# A minibinder for the exodeoxyribonuclease 7 small subunit

The target is the small subunit of bacterial exodeoxyribonuclease 7, an enzyme that degrades single-stranded DNA. The site runs along its helices and a connecting loop, facing a 78-residue, two-helix minibinder. None of these binders has been made or tested, so all structures and binding effects are predictions.

Target sequence: MSKEISSLSYEQARDELQEVVQQLEQQNVSLESSMALWERGEALAKHCEEWLSGARKKLDKASKERQTK

Starting binder: GDDDDEKDLWEELDDEEDELLRLRTRFKRLMNKRMKQGGPDSFPIFRRLRDRMDDMEKRERIFRRRRRERRRRRERRR

Structure prediction before any mutation:
Amino acid sequence: MSKEISSLSYEQARDELQEVVQQLEQQNVSLESSMALWERGEALAKHCEEWLSGARKKLDKASKERQTK
Amino acid sequence: GDDDDEKDLWEELDDEEDELLRLRTRFKRLMNKRMKQGGPDSFPIFRRLRDRMDDMEKRERIFRRRRRERRRRRERRR
């Protein structure tokens, strides 16, 4: 049973994505294991993208508020 | 000061995006290699992977386009 990605911090998700990529590079990975790694890696990448998008929106908002001073 | 700190945060976000894009590109190459290795009996699995990879590429293109637009705006704001 895999850990819920929504509970991971950005750094945790990014690090796990790196591990998924490293595991996929190994020659002894079965097709079934590759499928599972792909599915988790895609979900991790999506989580990272959503976090970065949210961080940018917050920073852009803060930047506009400071420039109106 | 405050303006320098904000610029550093934008650069950090851009760097993290670049790393994420590199990981996703490598991820795609590895999965394409696995699809070729699987042969005809793996076609249902490969079709499922192909569809997800296409979605990922579409999002990646949008992501890169938005990043270029933000960089141009920041360079002109000074």

Each mutant carries substitutions in the parent, the best binder so far.

## Along the paired helices

Q: Are W to M at position 10 and L to R at position 49 likely to strengthen binding?

A: No, they are predicted to be neutral, and the parent stays. M10 keeps target L59 but loses R56 and D60. R49 still touches target W38, adding a salt bridge to E39 and a hydrogen bond to the M35 backbone. Gain and loss may cancel.

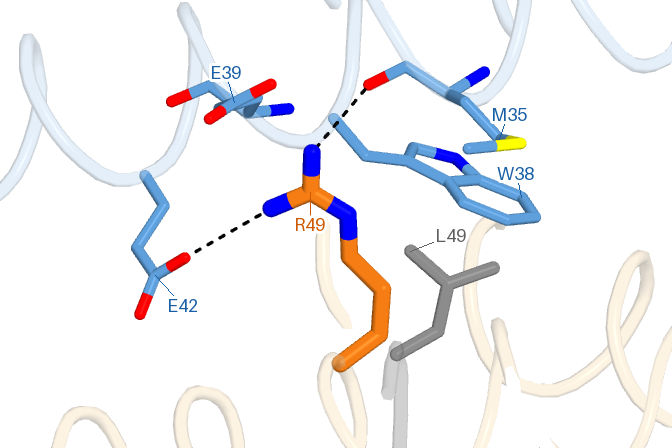
L to R at position 49 (old side chain gray, new orange), with target M35, W38 and E39 in blue. The close-ups each come from a single predicted structure, whose polar contacts are dashed; a bond that most other predictions lack is treated as absent in the text.

Q: With L to W at position 13, R to S at 26 and R to L at 59, is binding tightened or loosened?

A: Greatly loosened, by prediction, so the parent stays. In the parent, L13 rests on target A55 and R56, R26 pairs with target E25, and R59 lies near target K46. The mutant cannot be placed reliably, so its contacts offer no explanation.

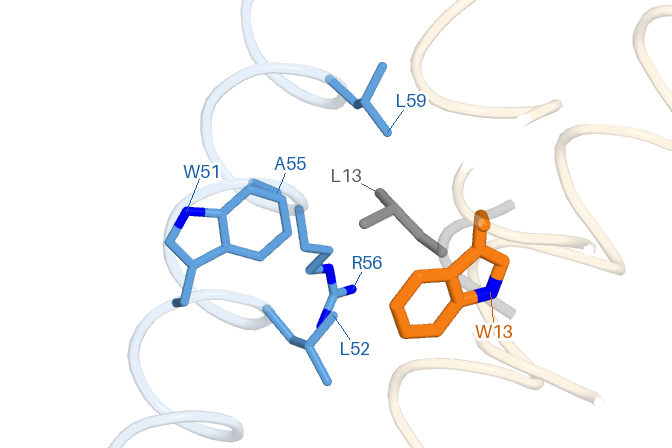
L to W at position 13, with target L52, A55 and R56.

Q: Following F to L at position 27 and R to K at 52, how does the mutant compare with the parent?

A: It is predicted to bind better and becomes the parent. L27 keeps target V21, W38 and G41, loses L24, and hydrogen-bonds through its backbone to W38. K52 gives up a salt bridge to target E39 and now touches W38. Either substitution may improve the fit around that tryptophan.

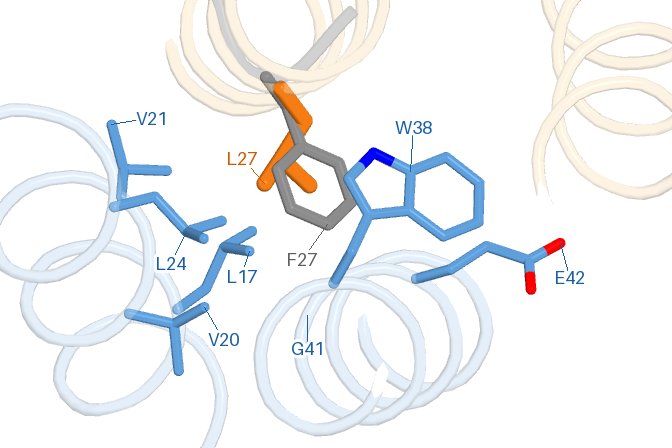
F to L at position 27, with target V21, W38 and G41.

Q: Do D to E at position 2, L to I at 27 and R to H at 59 make a weaker binder?

A: Not weaker, just equivalent in the model, and none is kept. Position 2 only grazes target R66 either way. I27 regains target L24 but loses the hydrogen bond to W38. H59 sheds both a repulsion from target K46 and a salt bridge to E49, plausibly an even trade.

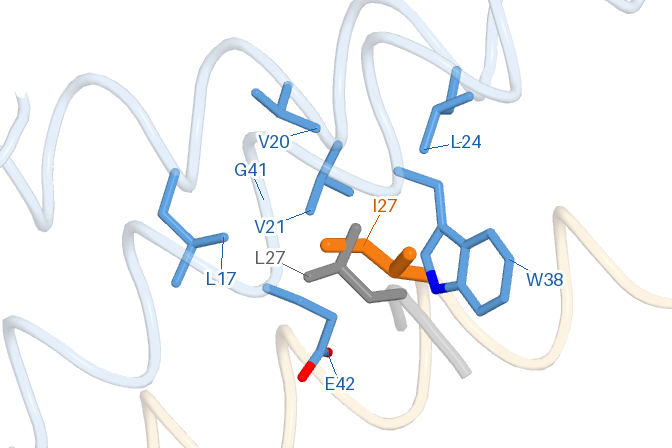
L to I at position 27, with target V21, L24 and W38.

## The ends of the interface

Q: Are E to D at position 6 and L to I at 30 likely to strengthen binding?

A: No, the expected effect is neutral, and neither is kept. The shorter D6 retains the salt bridge to target R66 but no longer reaches S63. I30 covers target L24 and E25 as leucine does.

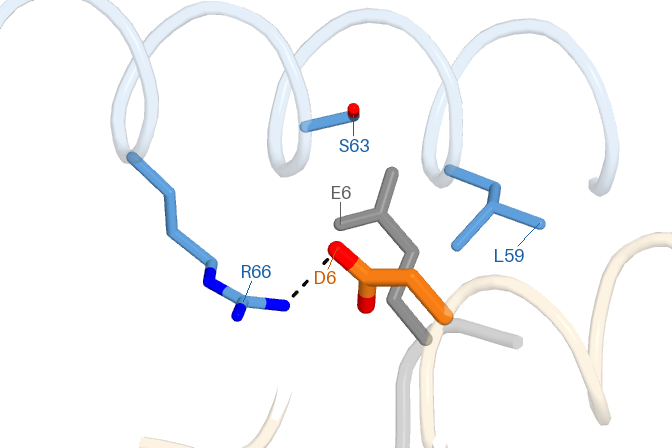
E to D at position 6, with target S63 and R66.

Q: With W to A at position 10 and L to I at 30, is binding tightened or loosened?

A: Seemingly neither, as modelled, so the parent stays. I30 again preserves its contacts, while A10 gives up most of the packing against target R56, L59 and D60. The contacts do not explain why this costs so little.

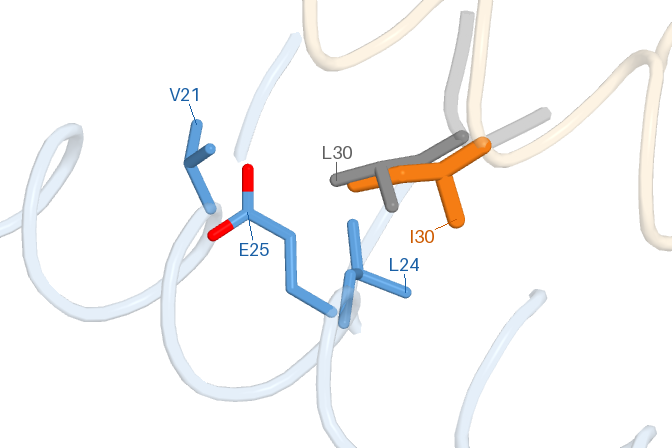
L to I at position 30, with target L24 and E25.

Q: Following M to V at position 35 and R to S at 70, how does binding compare with the parent's?

A: It is predicted to be better, and both substitutions carry forward. V35 only brushes target L31, where methionine has no lasting contact. On the second helix, S70 removes a positive charge beside target R56 and hydrogen-bonds to R56 and D60. Relieved repulsion may help, as may new first-helix packing on target L52.

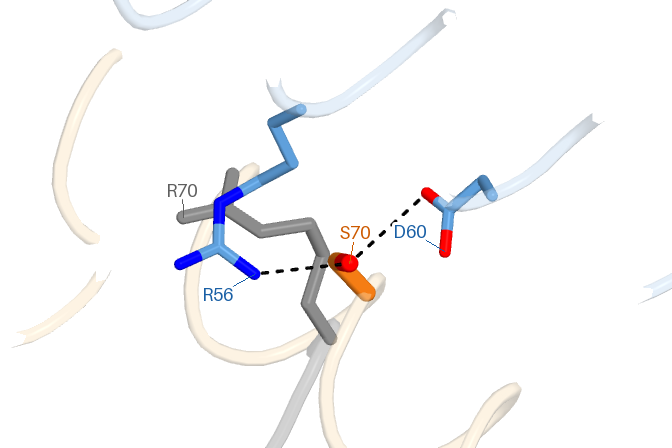
R to S at position 70, with target R56 and D60 and the old binder laid onto the new pose.

Q: Might E to D at position 6 and F to L at 63 make this a weaker binder?

A: Yes, a far weaker one by prediction, and both are dropped. D6 keeps its polar bonds to target S63 and R66, and L63 still touches target E49, but binder L13 and L20 lose target L52. Since D6 is tolerated earlier, the missing ring is a suspect, though the parent differs.

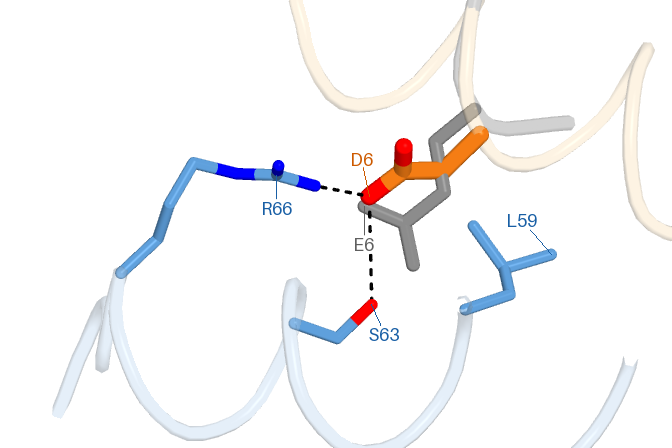
E to D at position 6, with target L59, S63 and R66.

Q: Are D to Q at position 3, L to Y at 9 and L to Y at 30 likely to strengthen binding?

A: No, computed binding is about the same, and the parent stays. Q3 loses a salt bridge to target R66, Y9 keeps target L59, and Y30 keeps target L24 while exchanging E25 for S34. Both leucine sites seem to have room for a ring.

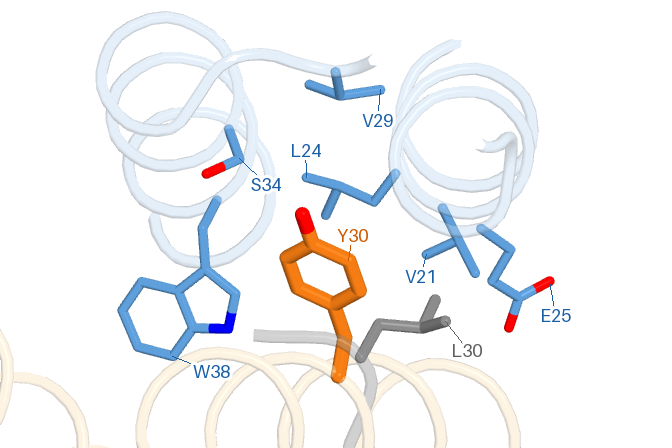
L to Y at position 30, with target L24, E25 and S34.

Q: With D to W at position 3 and R to D at 67, is binding tightened or loosened?

A: Sharply loosened in the model, so neither is kept. W3 loses the salt bridge to target R66, while D67 turns repulsion from target R56 into a salt bridge. Binder leucines also lose contacts with target L52 and L17, which may outweigh the new charge pair.

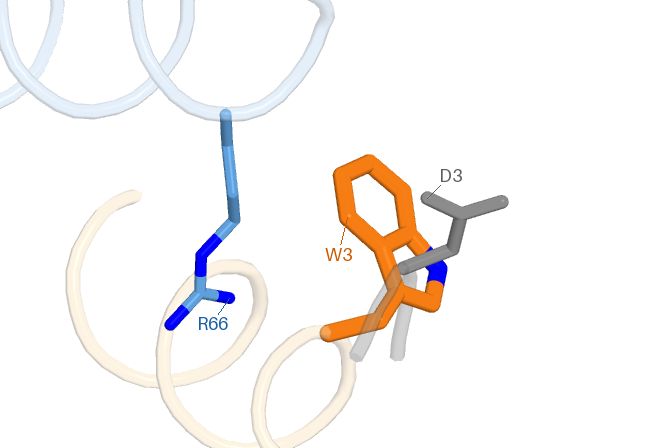
D to W at position 3, with target R66.

## The target's loop and helical face

Q: Following W to A at position 10 and R to I at 34, how does the mutant compare with the parent?

A: It is expected to bind worse and is set aside. A10 again barely reaches target R56 and L59. I34 trades hydrogen bonds to the target's loop backbone, at Q26 and V29, for packing on S34 and W38. Giving up contacts at both ends may be too much.

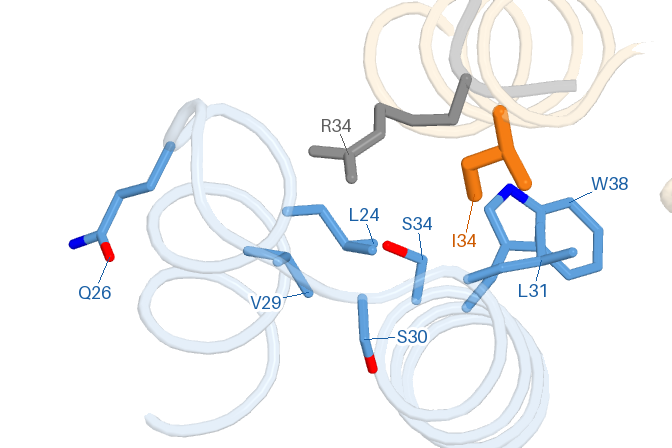
R to I at position 34, with target Q26, V29, S34 and W38.

Q: Do L to V at position 23, R to H at 67 and R to F at 77 make a weaker binder?

A: Yes, weaker by prediction, and the parent stays. V23 keeps target L17 but loses Q18. H67 eases the repulsion from target R56, while F77 loses a salt bridge to target D60 and the packing nearby. The losses seem to dominate.

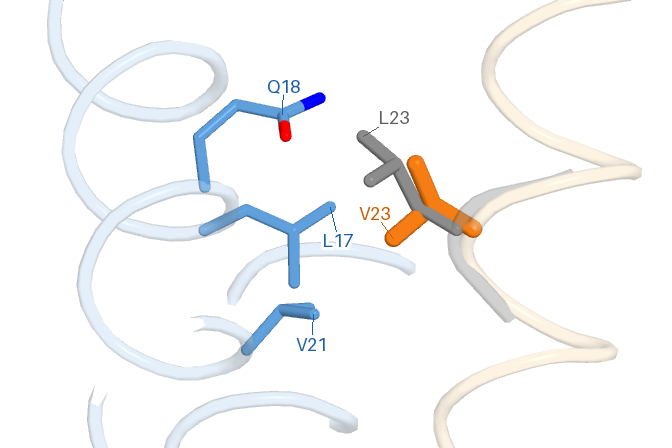
L to V at position 23, with target L17, Q18 and V21.

Q: Are L to V at position 13, R to H at 26 and R to A at 73 likely to strengthen binding?

A: No, they are predicted to weaken it and are dropped. V13 appears too short to pack against target L52 and R56. H26 replaces the salt bridge to target E25 with a hydrogen bond, and A73 loses the bridge to target D60. Any of these could contribute.

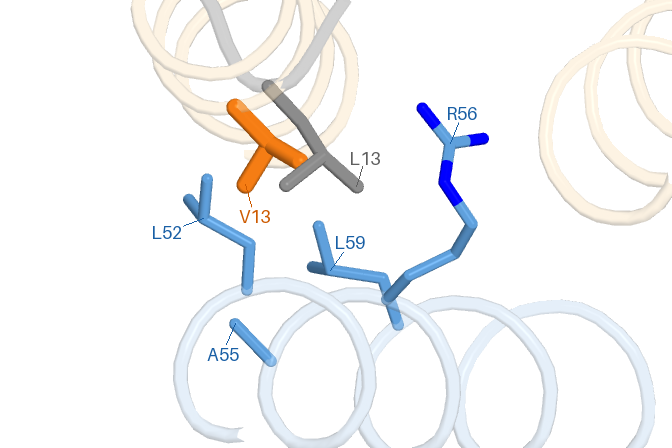
L to V at position 13, with target L52, A55 and R56.

Q: With R to I at position 34, R to E at 66 and R to A at 72, is binding tightened or loosened?

A: Tightened, by the look of the model, and this mutant becomes the parent. I34 again leaves the loop backbone for target S34 and W38, while binder K33 now hydrogen-bonds to the target's L24 backbone. E66 only skims target R56 and K57 but may suit their charge, and position 72 has no stable contact either way. Since I34 also appears in a poorer mutant, its companions seem to matter.

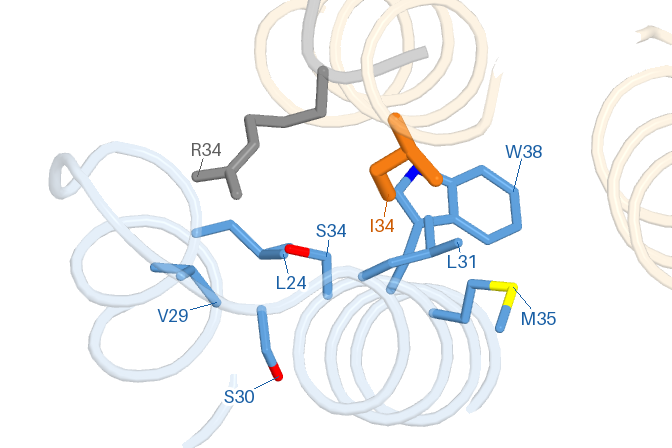
R to I at position 34, with target L24, S34 and W38.

## The charged flanks

Q: Following E to D at position 6 and M to L at 56, how does binding compare with the parent's?

A: It is computed to be worse, and neither is kept. D6 holds target R66 but loses S63. L56 packs more closely than methionine on target W38 and E42, yet binder K33, K52 and R59 each lose a contact, perhaps outweighing that gain.

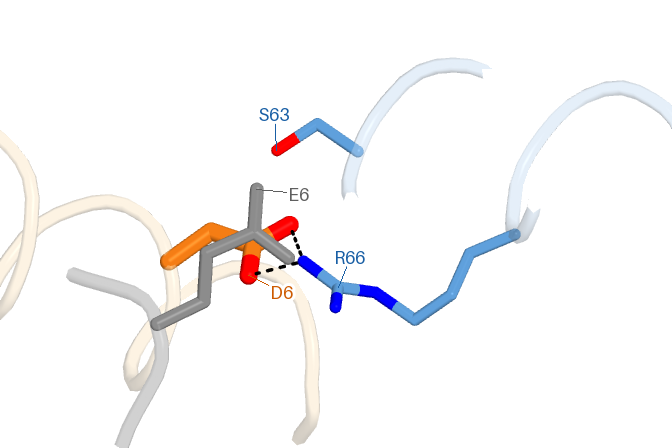
E to D at position 6, with target S63 and R66.

Q: Might E to A at position 17 and K to R at 52 make this a weaker binder?

A: Not weaker, just equivalent by prediction, so the parent stays. A17 loses a salt bridge to target R56 and most contact with L52. R52 keeps target W38 and gains a salt bridge to E42 and a hydrogen bond to the E39 backbone, possibly compensating.

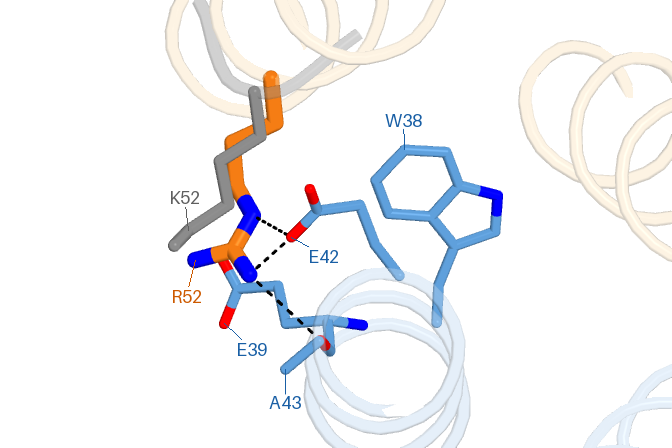
K to R at position 52, with target W38, E39 and E42.

Q: Are W to L at position 10 and S to Y at 70 likely to strengthen binding?

A: No, they are expected to weaken it and are dropped. L10 keeps target L59 but loses R56 and D60. Y70 touches target R56 without serine's hydrogen bond, and binder E6 loses target S63, suggesting a looser fit at this end.

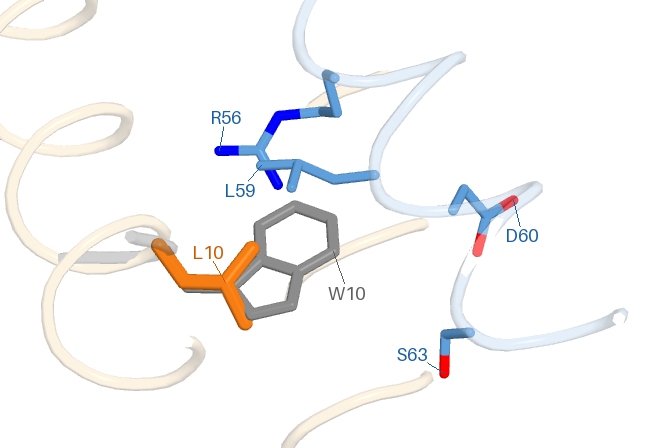
W to L at position 10, with target R56, L59 and D60.

## The whole interface

The best design combines F to L at position 27, R to I at 34, M to V at 35, R to K at 52, R to E at 66, R to S at 70 and R to A at 72. It is predicted to bind far better than the start, with a confidently modelled interface.

Final binder: GDDDDEKDLWEELDDEEDELLRLRTRLKRLMNKIVKQGGPDSFPIFRRLRDKMDDMEKRERIFRRERRESRARRERRR

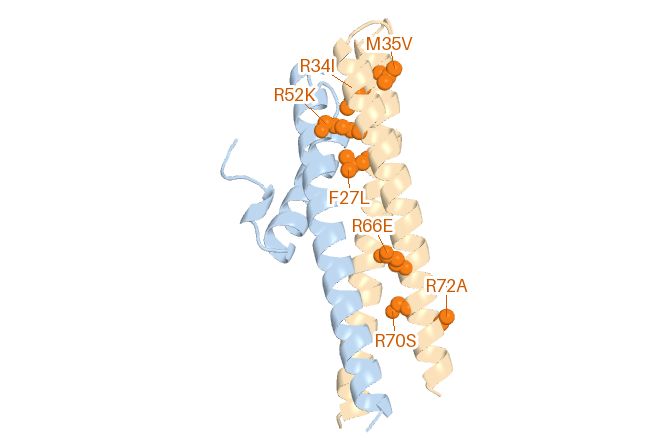
The final complex, with the target pale blue, the binder pale orange and side chains that differ from the start as orange spheres.

The predictions favor a hydrophobic stripe along the binder's first helix. W10 and L13 cover the target around R56, L20 meets target L52, L23 meets target L17, and L27, M31 and I34 gather around target W38. From the second helix, L49, K52 and M53 join that cluster, while F63 covers target E49 and L52. Binder positions 9 and 30 appear to accept other bulky side chains.

Along the flanks, the predictions favor complementary polar groups: binder E6 against target R66, binder R26 against target E25, binder R73 against target D60, and a small hydrogen-bonding residue at position 70 beside target R56.

They argue against replacing the leucines at binder positions 13 and 23, removing the ring at 63, or adding a salt bridge at the expense of packing on target L52. Shrinking binder W10 is tolerated in earlier parents but accompanies weaker predicted binding in later ones. Because every mutant combines substitutions, each of these preferences remains an inference.